The target is a DUF559 domain-containing protein from Pseudonocardiaceae.

Target sequence: MVDACRRLSRRIRLTTAHWNVTLASADGVIIGRPDAWYDDVGLAWEIDSRAFHYGPRDYERTLARNSRYAAAGILVVQTLPARLRDNPEAVAAELEKAHRAAAARPRPPVRIVEGS

Starting nanobody, numbered sequentially along the chain: QVQLVESGGGLVQAGGSLRLSCTASGRTSGIDAMAWFRQAPGKEREFLATVLWSEDGTYYMDSVKGRFTISRDKGKNTVYLQMDSLKPEDTAVYYCTAMELGPGNSHYWGQGTQVTVSS

Predicted structure:
């Protein structure tokens, strides 16, 4: 699934994504680790892989994550793996539209946690 | 509930070094990151550095990058802050924190340890 996401990301000619990086607010509070991060505009792309392993705690973790993204001013696109597989052109269009919307807003004060 | 206890503070001359430690106890299995903050008298609390717990990753404020090093020992539930080339401006109470990414978005604080850098 991550490989399909990478192939799609390259096809749609958005800016270079950072894959599986951890984000922090300017004051050091950890926000989350999106599947893809478009650092120039502050856009997170989440491929909801937890949908394959859905349970009450997975759902609660997703809600908490989304609250942290919203509080940080991060735009988020969430994509089900099945939709990415079955209709990649629709997913690409959704991602492109979100990227344009993020570019039209002030970039959030969010930094990548440096590491390997 | 997570409890954090800092140690290693004290008096040191400018140019010297100190190593702070912070040990987590209680329900520590949910910790995703640990961090150090400080607060000088009459100033707002200042973030210094964060280290990720289960994976590699650090984040430093520019003001301390190169002089301070954060690290952790997961086996001891302990985070460290190595402080080199200390300046009188580094005088503050240093606080350890722990973060859990989940429902409630919990952020725990220790009681702090005093660091005093004399000229």
């Amino acid at each position: 699934m991550v490989d399909a996401c990478r192939r799609l990301s390259r096809r749609i000619r958005l800016t270079t994504a950072h894959w599986n990086v951890t984000l922090a607010s300017a004051d050091g509070v950890i926000i989350g680790r999106p599947d893809a991060w478009y650092d120039d505009v502050g856009l997170a792309w989440e491929i909801d892989s937890r949908a394959f392993h859905y349970g009450p705690r997975d759902y609660e973790r997703t809600l908490a994550r989304n609250s942290r993204y919203a509080a940080a001013g991060i735009l988020v696109v969430q994509t089900l793996p099945a939709r990415l597989r079955d209709n990649p052109e629709a997913v690409a269009a959704e991602l492109e539209k979100a990227h344009r919307a993020a570019a039209a807003r002030p970039r959030p004060p969010v930094r990548i946690v440096e590491g390997s | 509930q997570v409890q954090l206890v800092e140690s290693g503070g004290g008096l040191v001359q400018a140019g010297g070094s100190l190593r702070l430690s912070c040990t987590a106890s209680g329900r520590t299995s949910g910790i995703d990151a640990m961090a150090w903050f400080r607060q000088a008298p009459g100033k707002e609390r200042e973030f210094l550095a964060t280290v990720l717990w289960s994976e590699d990753g650090t984040y430093y404020m520019d003001s301390v990058k190169g002089r301070f090093t954060i690290s952790r020992d997961k086996g001891k539930n302990t985070v460290y802050l190595q402080m080199d080339s200390l300046k009188p401006e580094d005088t503050a109470v240093y606080y350890c924190t722990a973060m859990e990414l989940g429902p409630g978005n919990s952020h725990y604080w220790g009681q702090g340890t005093q660091v005093t850098v004399s000229s």

All structures and outcomes described here are model predictions, and none comes from an experiment.

## Step 1: Leu52Gly

Leu52Gly, in the binder's CDR2, is predicted to be very harmful. Leu52 rests against Thr22, Ile30 and Val113 of the target, bridging parts of the chain that lie far apart in sequence. With glycine there, the model cannot place the nanobody reliably. The likely reason is that removing the side chain leaves a largely nonpolar patch uncovered. The starting design remains the running best.

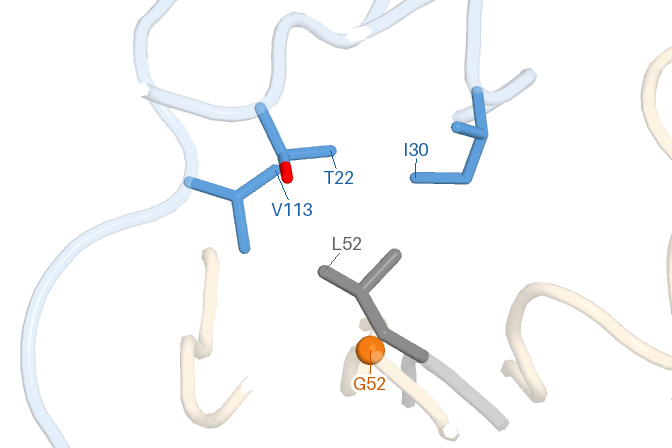
Leu52Gly beside target Thr22, Ile30 and Val113, with the old side chain in gray, the new residue in orange and target residues in blue. Here and below, any dashes link polar atoms that lie close in one sampled model; some don't hold up in repeat predictions, and the text doesn't count them.

## Step 2: Gly57Val

The calculation strongly disfavors Gly57Val, also in CDR2. Gly57 only grazes target Val113, Glu114 and Gly115, and the valine variant has no dependable binding mode to inspect. A glycine with little contact can still matter: there may be no room for a branched side chain, or the loop may need backbone angles that other residues adopt poorly.

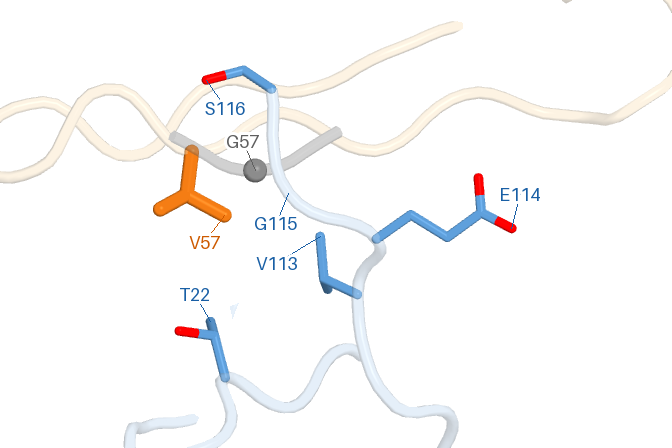
Gly57Val with target Thr22 and the stretch from Val113 to Ser116.

## Step 3: Gly57Glu

With Gly57Glu, predicted affinity falls sharply. The glycine's light contact again gives way to an uncertain complex. Repulsion from target Glu114 could contribute, but uncharged valine also fares badly, so crowding or backbone strain is the simpler inference.

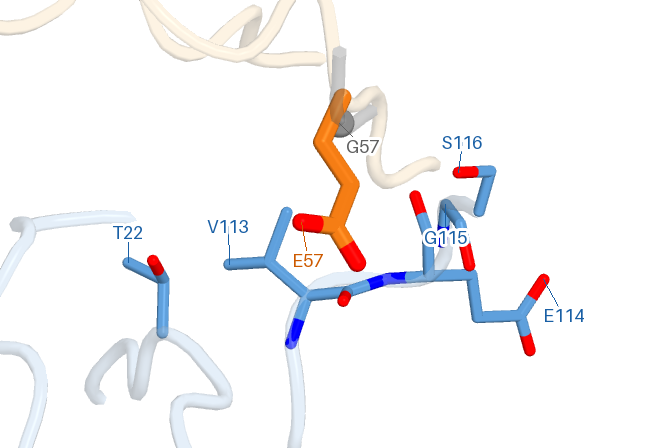
Gly57Glu, overlaid on the earlier design's pose, near target Thr22 and Val113 to Ser116.

## Step 4: Tyr59Asn

The CDR2 substitution Tyr59Asn is computed to be unfavorable. Tyr59 lies against target Ala24, Gly28, Arg111 and Val113 and hydrogen bonds to the backbone of Ala26. The asparagine variant yields no trustworthy placement. A short polar amide is probably a poor replacement for the ring's nonpolar surface, and the substitution is dropped.

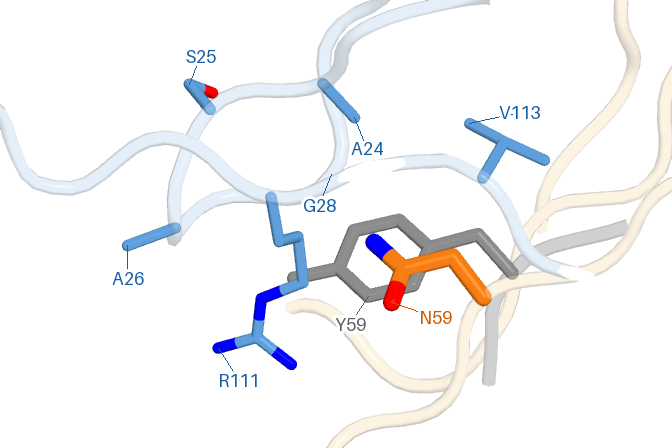
Tyr59Asn among target Ala24, Ala26, Gly28, Arg111 and Val113.

## Step 5: Met99Gln

Met99Gln, in CDR3, is predicted to boost binding. Methionine sits against target Val29 and Ile30. Glutamine keeps that packing and adds a hydrogen bond to the Ile30 backbone. The side chains have similar reach, so the benefit plausibly comes from an amide that satisfies a polar main-chain group within a hydrophobic patch. This variant becomes the running best.

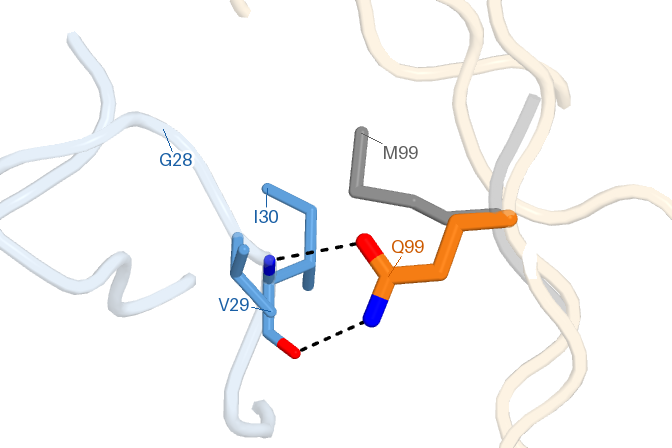
Met99Gln next to target Gly28, Val29 and Ile30.

## Step 6: Gly57Pro

Predicted affinity falls when Gly57Pro is added to the Gln99 design. Where glycine skims target Val113 through Ser116, proline packs against Val113. Elsewhere, binder Asn105 gains a hydrogen bond to the backbone of target Ala64, while binder Tyr59 loses its bond to Ala26 and its contact with Gly28. The rigid ring may shift CDR2 at a cost that its own packing does not repay.

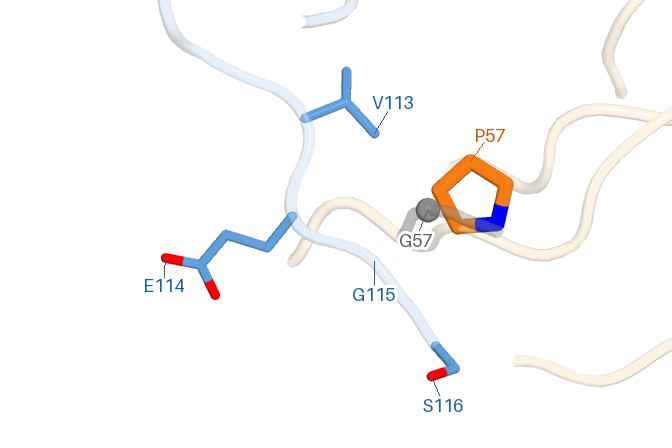
Gly57Pro alongside target Val113, Glu114, Gly115 and Ser116.

## Step 7: Gly57Ser

Gly57Ser is computed to be highly unfavorable. Serine brushes the same target stretch as glycine, while binder Tyr59 gains contact with target Val113 and loses its hydrogen bond to Ala26. These small shifts do not explain so large a penalty. Since even a small side chain is disfavored, a need for glycine's backbone freedom seems likely, and Gly57 stays.

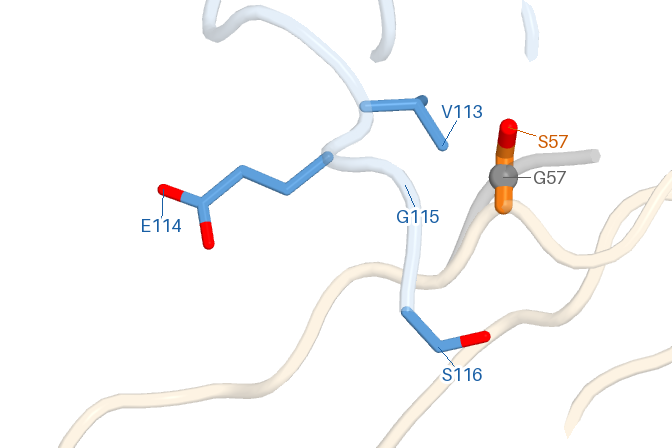
Gly57Ser and the target segment from Val113 to Ser116.

## Step 8: Leu52Tyr/Gly57Lys

The CDR2 pair Leu52Tyr/Gly57Lys is predicted to diminish binding greatly. No reliable complex emerges, so the new contacts are unknown. Tyrosine may be too bulky for the leucine's place among target Thr22, Ile30 and Val113. However, replacing Gly57 has been costly on its own, so this step cannot establish how tyrosine alone would fare.

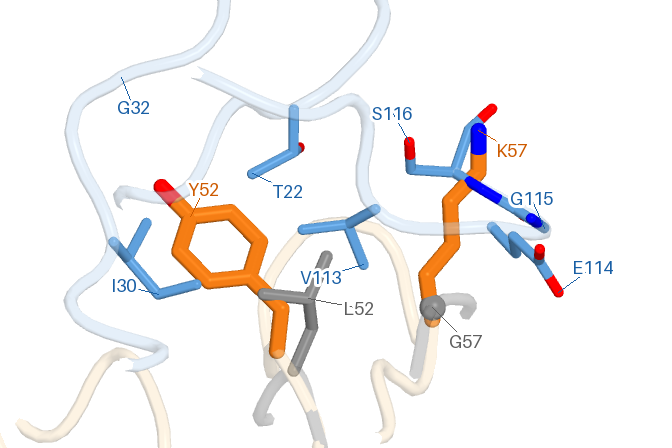
Leu52Tyr/Gly57Lys, superimposed on the earlier design's pose, with target Thr22, Ile30 and Val113 to Ser116.

## Step 9: Thr58Ala/Gly102Leu

Thr58Ala/Gly102Leu, spanning CDR2 and CDR3, is strongly disfavored by the calculation. Thr58 forms a main-chain hydrogen bond with the backbone of target Glu114, and Gly102 lies just within reach of target Ala64 and Arg68. The model finds no convincing arrangement for the variant. Alanine could in principle keep a backbone bond, which suggests leucine crowding the target helix, but neither substitution is tested alone.

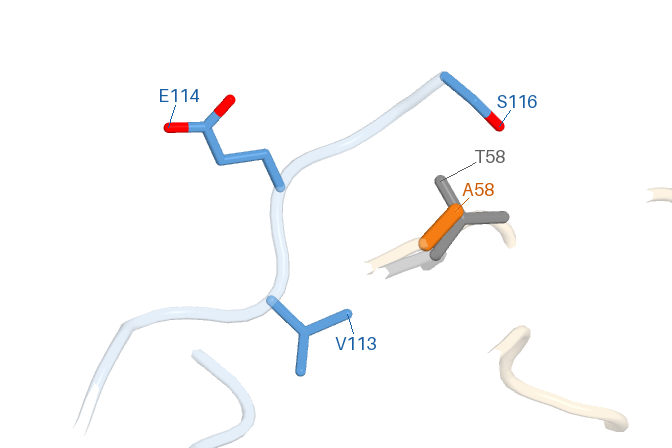
Thr58Ala near target Val113, Glu114 and Ser116.

## Step 10: Leu101Phe

Leu101Phe, in CDR3, makes predicted affinity fall steeply. Both residues fit against target Ile30 and Arg68 and bond to Arg68 through their backbone. Binder Asn105 gains packing and a hydrogen bond with target Ala64, while binder Tyr59 loses its bond to Ala26. The contacts leave the size of the drop unexplained, though a broad, flat ring may suit this space less well than leucine.

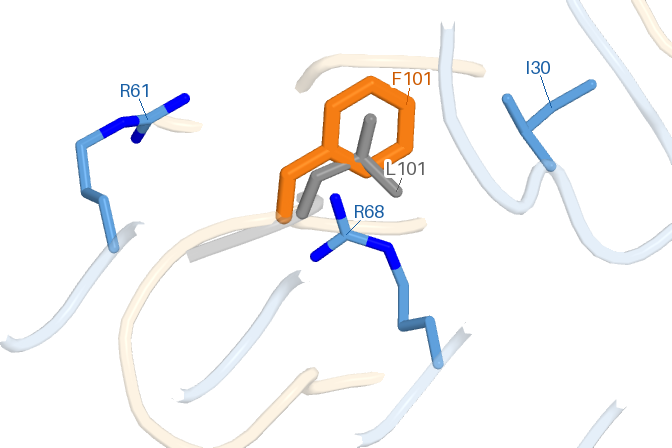
Leu101Phe with target Ile30, Arg61 and Arg68.

## Step 11: Ser106Pro/His107Tyr

In CDR3, Ser106Pro/His107Tyr is predicted to be helpful. His107 hardly reaches target Val29, whereas the larger tyrosine packs against it. Neither serine nor proline at 106 makes lasting contact with the target. Binder Asn105 now lies against target Ala64 and bonds to its backbone, while binder Leu101 loses its backbone bond to Arg68.

Tyrosine may cover the valine better, and proline may stiffen the loop in a useful shape, but their contributions cannot be separated. Both join Gln99 in the running best.

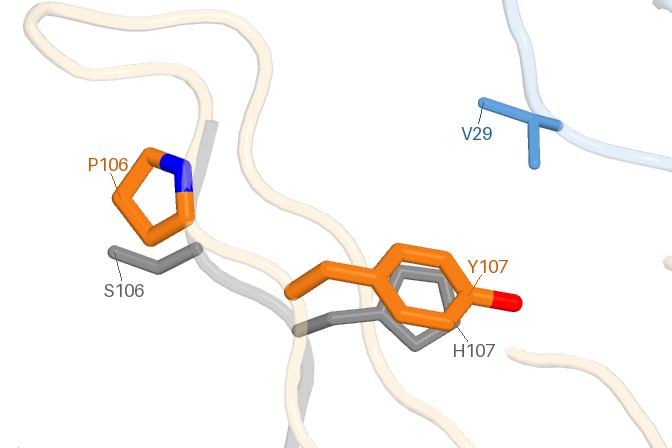
Ser106Pro/His107Tyr shown with target Val29.

## Step 12: Tyr59Ile

Predicted affinity rises with Tyr59Ile. In the running best, the tyrosine contacts target Ala24, Gly28 and Arg111, and isoleucine keeps only Arg111. However, the backbone of binder Tyr60, in the framework, gains a hydrogen bond to Arg111, and binder Pro103 gains packing against target Arg61.

A compact hydrophobic side chain may let the neighboring backbone settle against the target while supplying the nonpolar surface that asparagine lacks. Ile59 is carried forward.

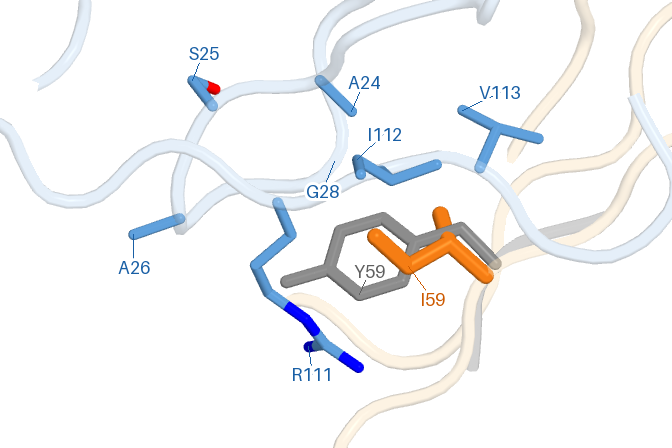
Tyr59Ile amid target Ala24, Gly28, Arg111 and Val113.

## Step 13: Leu52Ile/Leu101Gly

Leu52Ile/Leu101Gly is computed to be very unfavorable. Both leucines touch target Ile30, with Leu52 also reaching Thr22 and Val113, and Leu101 reaching Arg68. The variant's position on the target is unresolved. Glycine removes a side chain and isoleucine moves a branch closer to the backbone, so either or both could spoil the fit around Ile30.

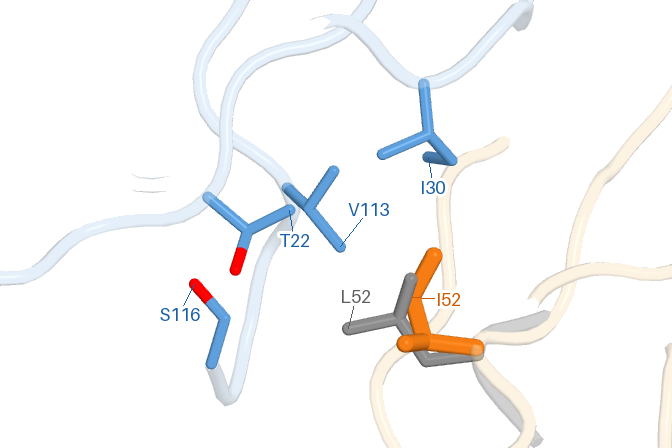
Leu52Ile, placed on the earlier design's pose, beside target Thr22, Ile30 and Val113.

## Step 14: Ile59Phe

The calculation disfavors Ile59Phe. Phenylalanine keeps the contact with target Arg111 and recovers those that tyrosine makes with Ala24 and Gly28, but the backbone bond from binder Tyr60 to Arg111 disappears. This supports the inference from step 12: the seating that isoleucine allows seems to be worth more than the extra surface a ring touches. Ile59 is retained.

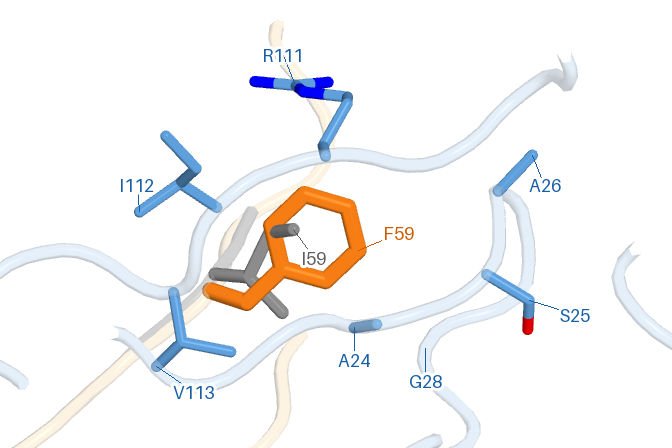
Ile59Phe with target Ala24, Gly28 and Arg111 to Val113.

## Step 15: Leu101Lys/Tyr107Phe

Together, Leu101Lys/Tyr107Phe are predicted to be severely harmful. Phe107 preserves the packing against target Val29, but Lys101 gives up the leucine's hold on Ile30 and Arg68 and finds no stable partner. Binder Thr50 also loses target Ile30, and binder Pro103 loses Glu60 and Arg61, although binder Ala33 gains contact with Ile30.

Lysine is the likelier cause, since it brings a positive charge to a nonpolar contact beside an arginine. A cost from removing the tyrosine hydroxyl cannot be excluded.

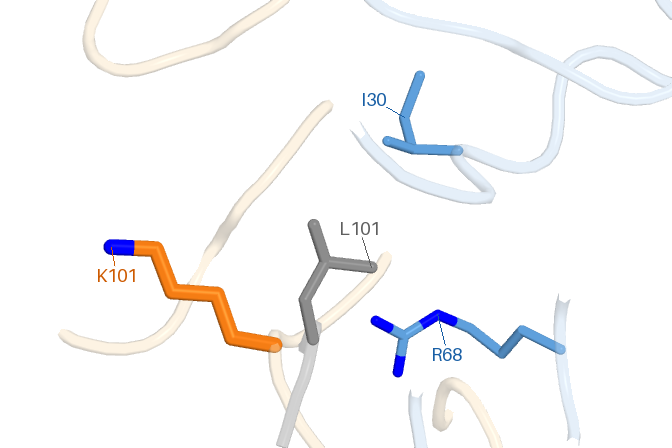
Leu101Lys next to target Ile30 and Arg68.

## Step 16: Thr58Lys/Asn105Gln

Thr58Lys/Asn105Gln is predicted to diminish binding. Lys58 keeps the main-chain bond with target Glu114. Asn105 packs against target Ala64 and Arg68 and hydrogen bonds to both, whereas Gln105 retains only the Arg68 packing. Binder Leu101 regains its backbone bond to Arg68, and binder Pro103 loses Arg61. Glutamine's extra methylene may carry the amide past its partners, though the lysine could share the blame. Neither substitution is kept.

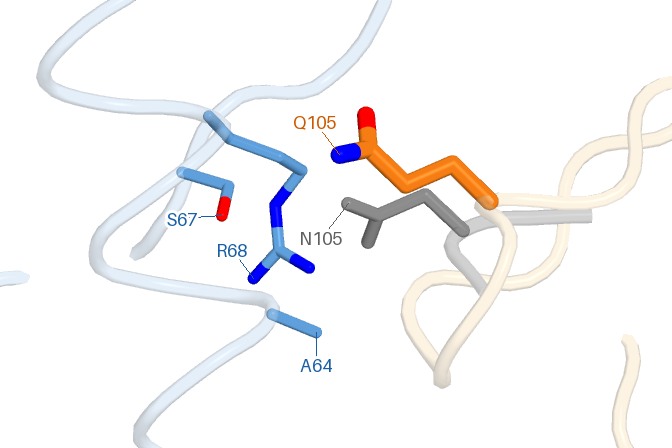
Asn105Gln facing target Ala64, Ser67 and Arg68.

## The overall best design

The best design is the one from step 12, carrying Tyr59Ile/Met99Gln/Ser106Pro/His107Tyr. The calculation favors it over the starting nanobody by a wide margin and models its interface with confidence.

Final sequence: QVQLVESGGGLVQAGGSLRLSCTASGRTSGIDAMAWFRQAPGKEREFLATVLWSEDGTIYMDSVKGRFTISRDKGKNTVYLQMDSLKPEDTAVYYCTAQELGPGNPYYWGQGTQVTVSS

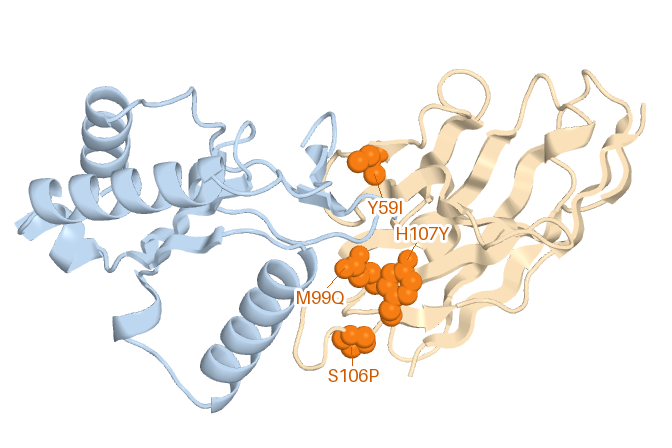
The whole final complex, with the target in pale blue, the binder in pale orange and side chains that differ from the start as orange spheres.

## What this target wants from a binder

The predictions favor close, mostly nonpolar packing around target Val29 and Ile30. Binder Leu52 and Leu101 flank Ile30, and Gln99 combines packing with a hydrogen bond to its backbone. Tyr107 covers Val29 and is favored together with Pro106. Against the target helix, the preferred arrangement has binder Pro103 on Glu60 and Arg61, and the short amide of binder Asn105 bonding to Ala64 and Arg68.

Near the target's C-terminal stretch, the calculation prefers glycine at binder position 57 and a compact hydrophobe, isoleucine, at 59. The backbones of binder Thr58 and Tyr60 bond to target Glu114 and Arg111, respectively. Other modelled contacts are never varied, so their importance is untested: binder Phe47 and Thr50 on the target loop around Gly28, and salt bridges from binder Glu55 to target Arg33 and from binder Lys65 to target Glu114.

The predictions argue against replacing binder Gly57, stripping the side chain from Leu52, putting an aromatic ring at 101, or using asparagine or a ring at 59. Glycine or lysine at 101, tyrosine or isoleucine at 52, leucine at 102 and glutamine at 105 also look risky, although each is disfavored only as part of a pair.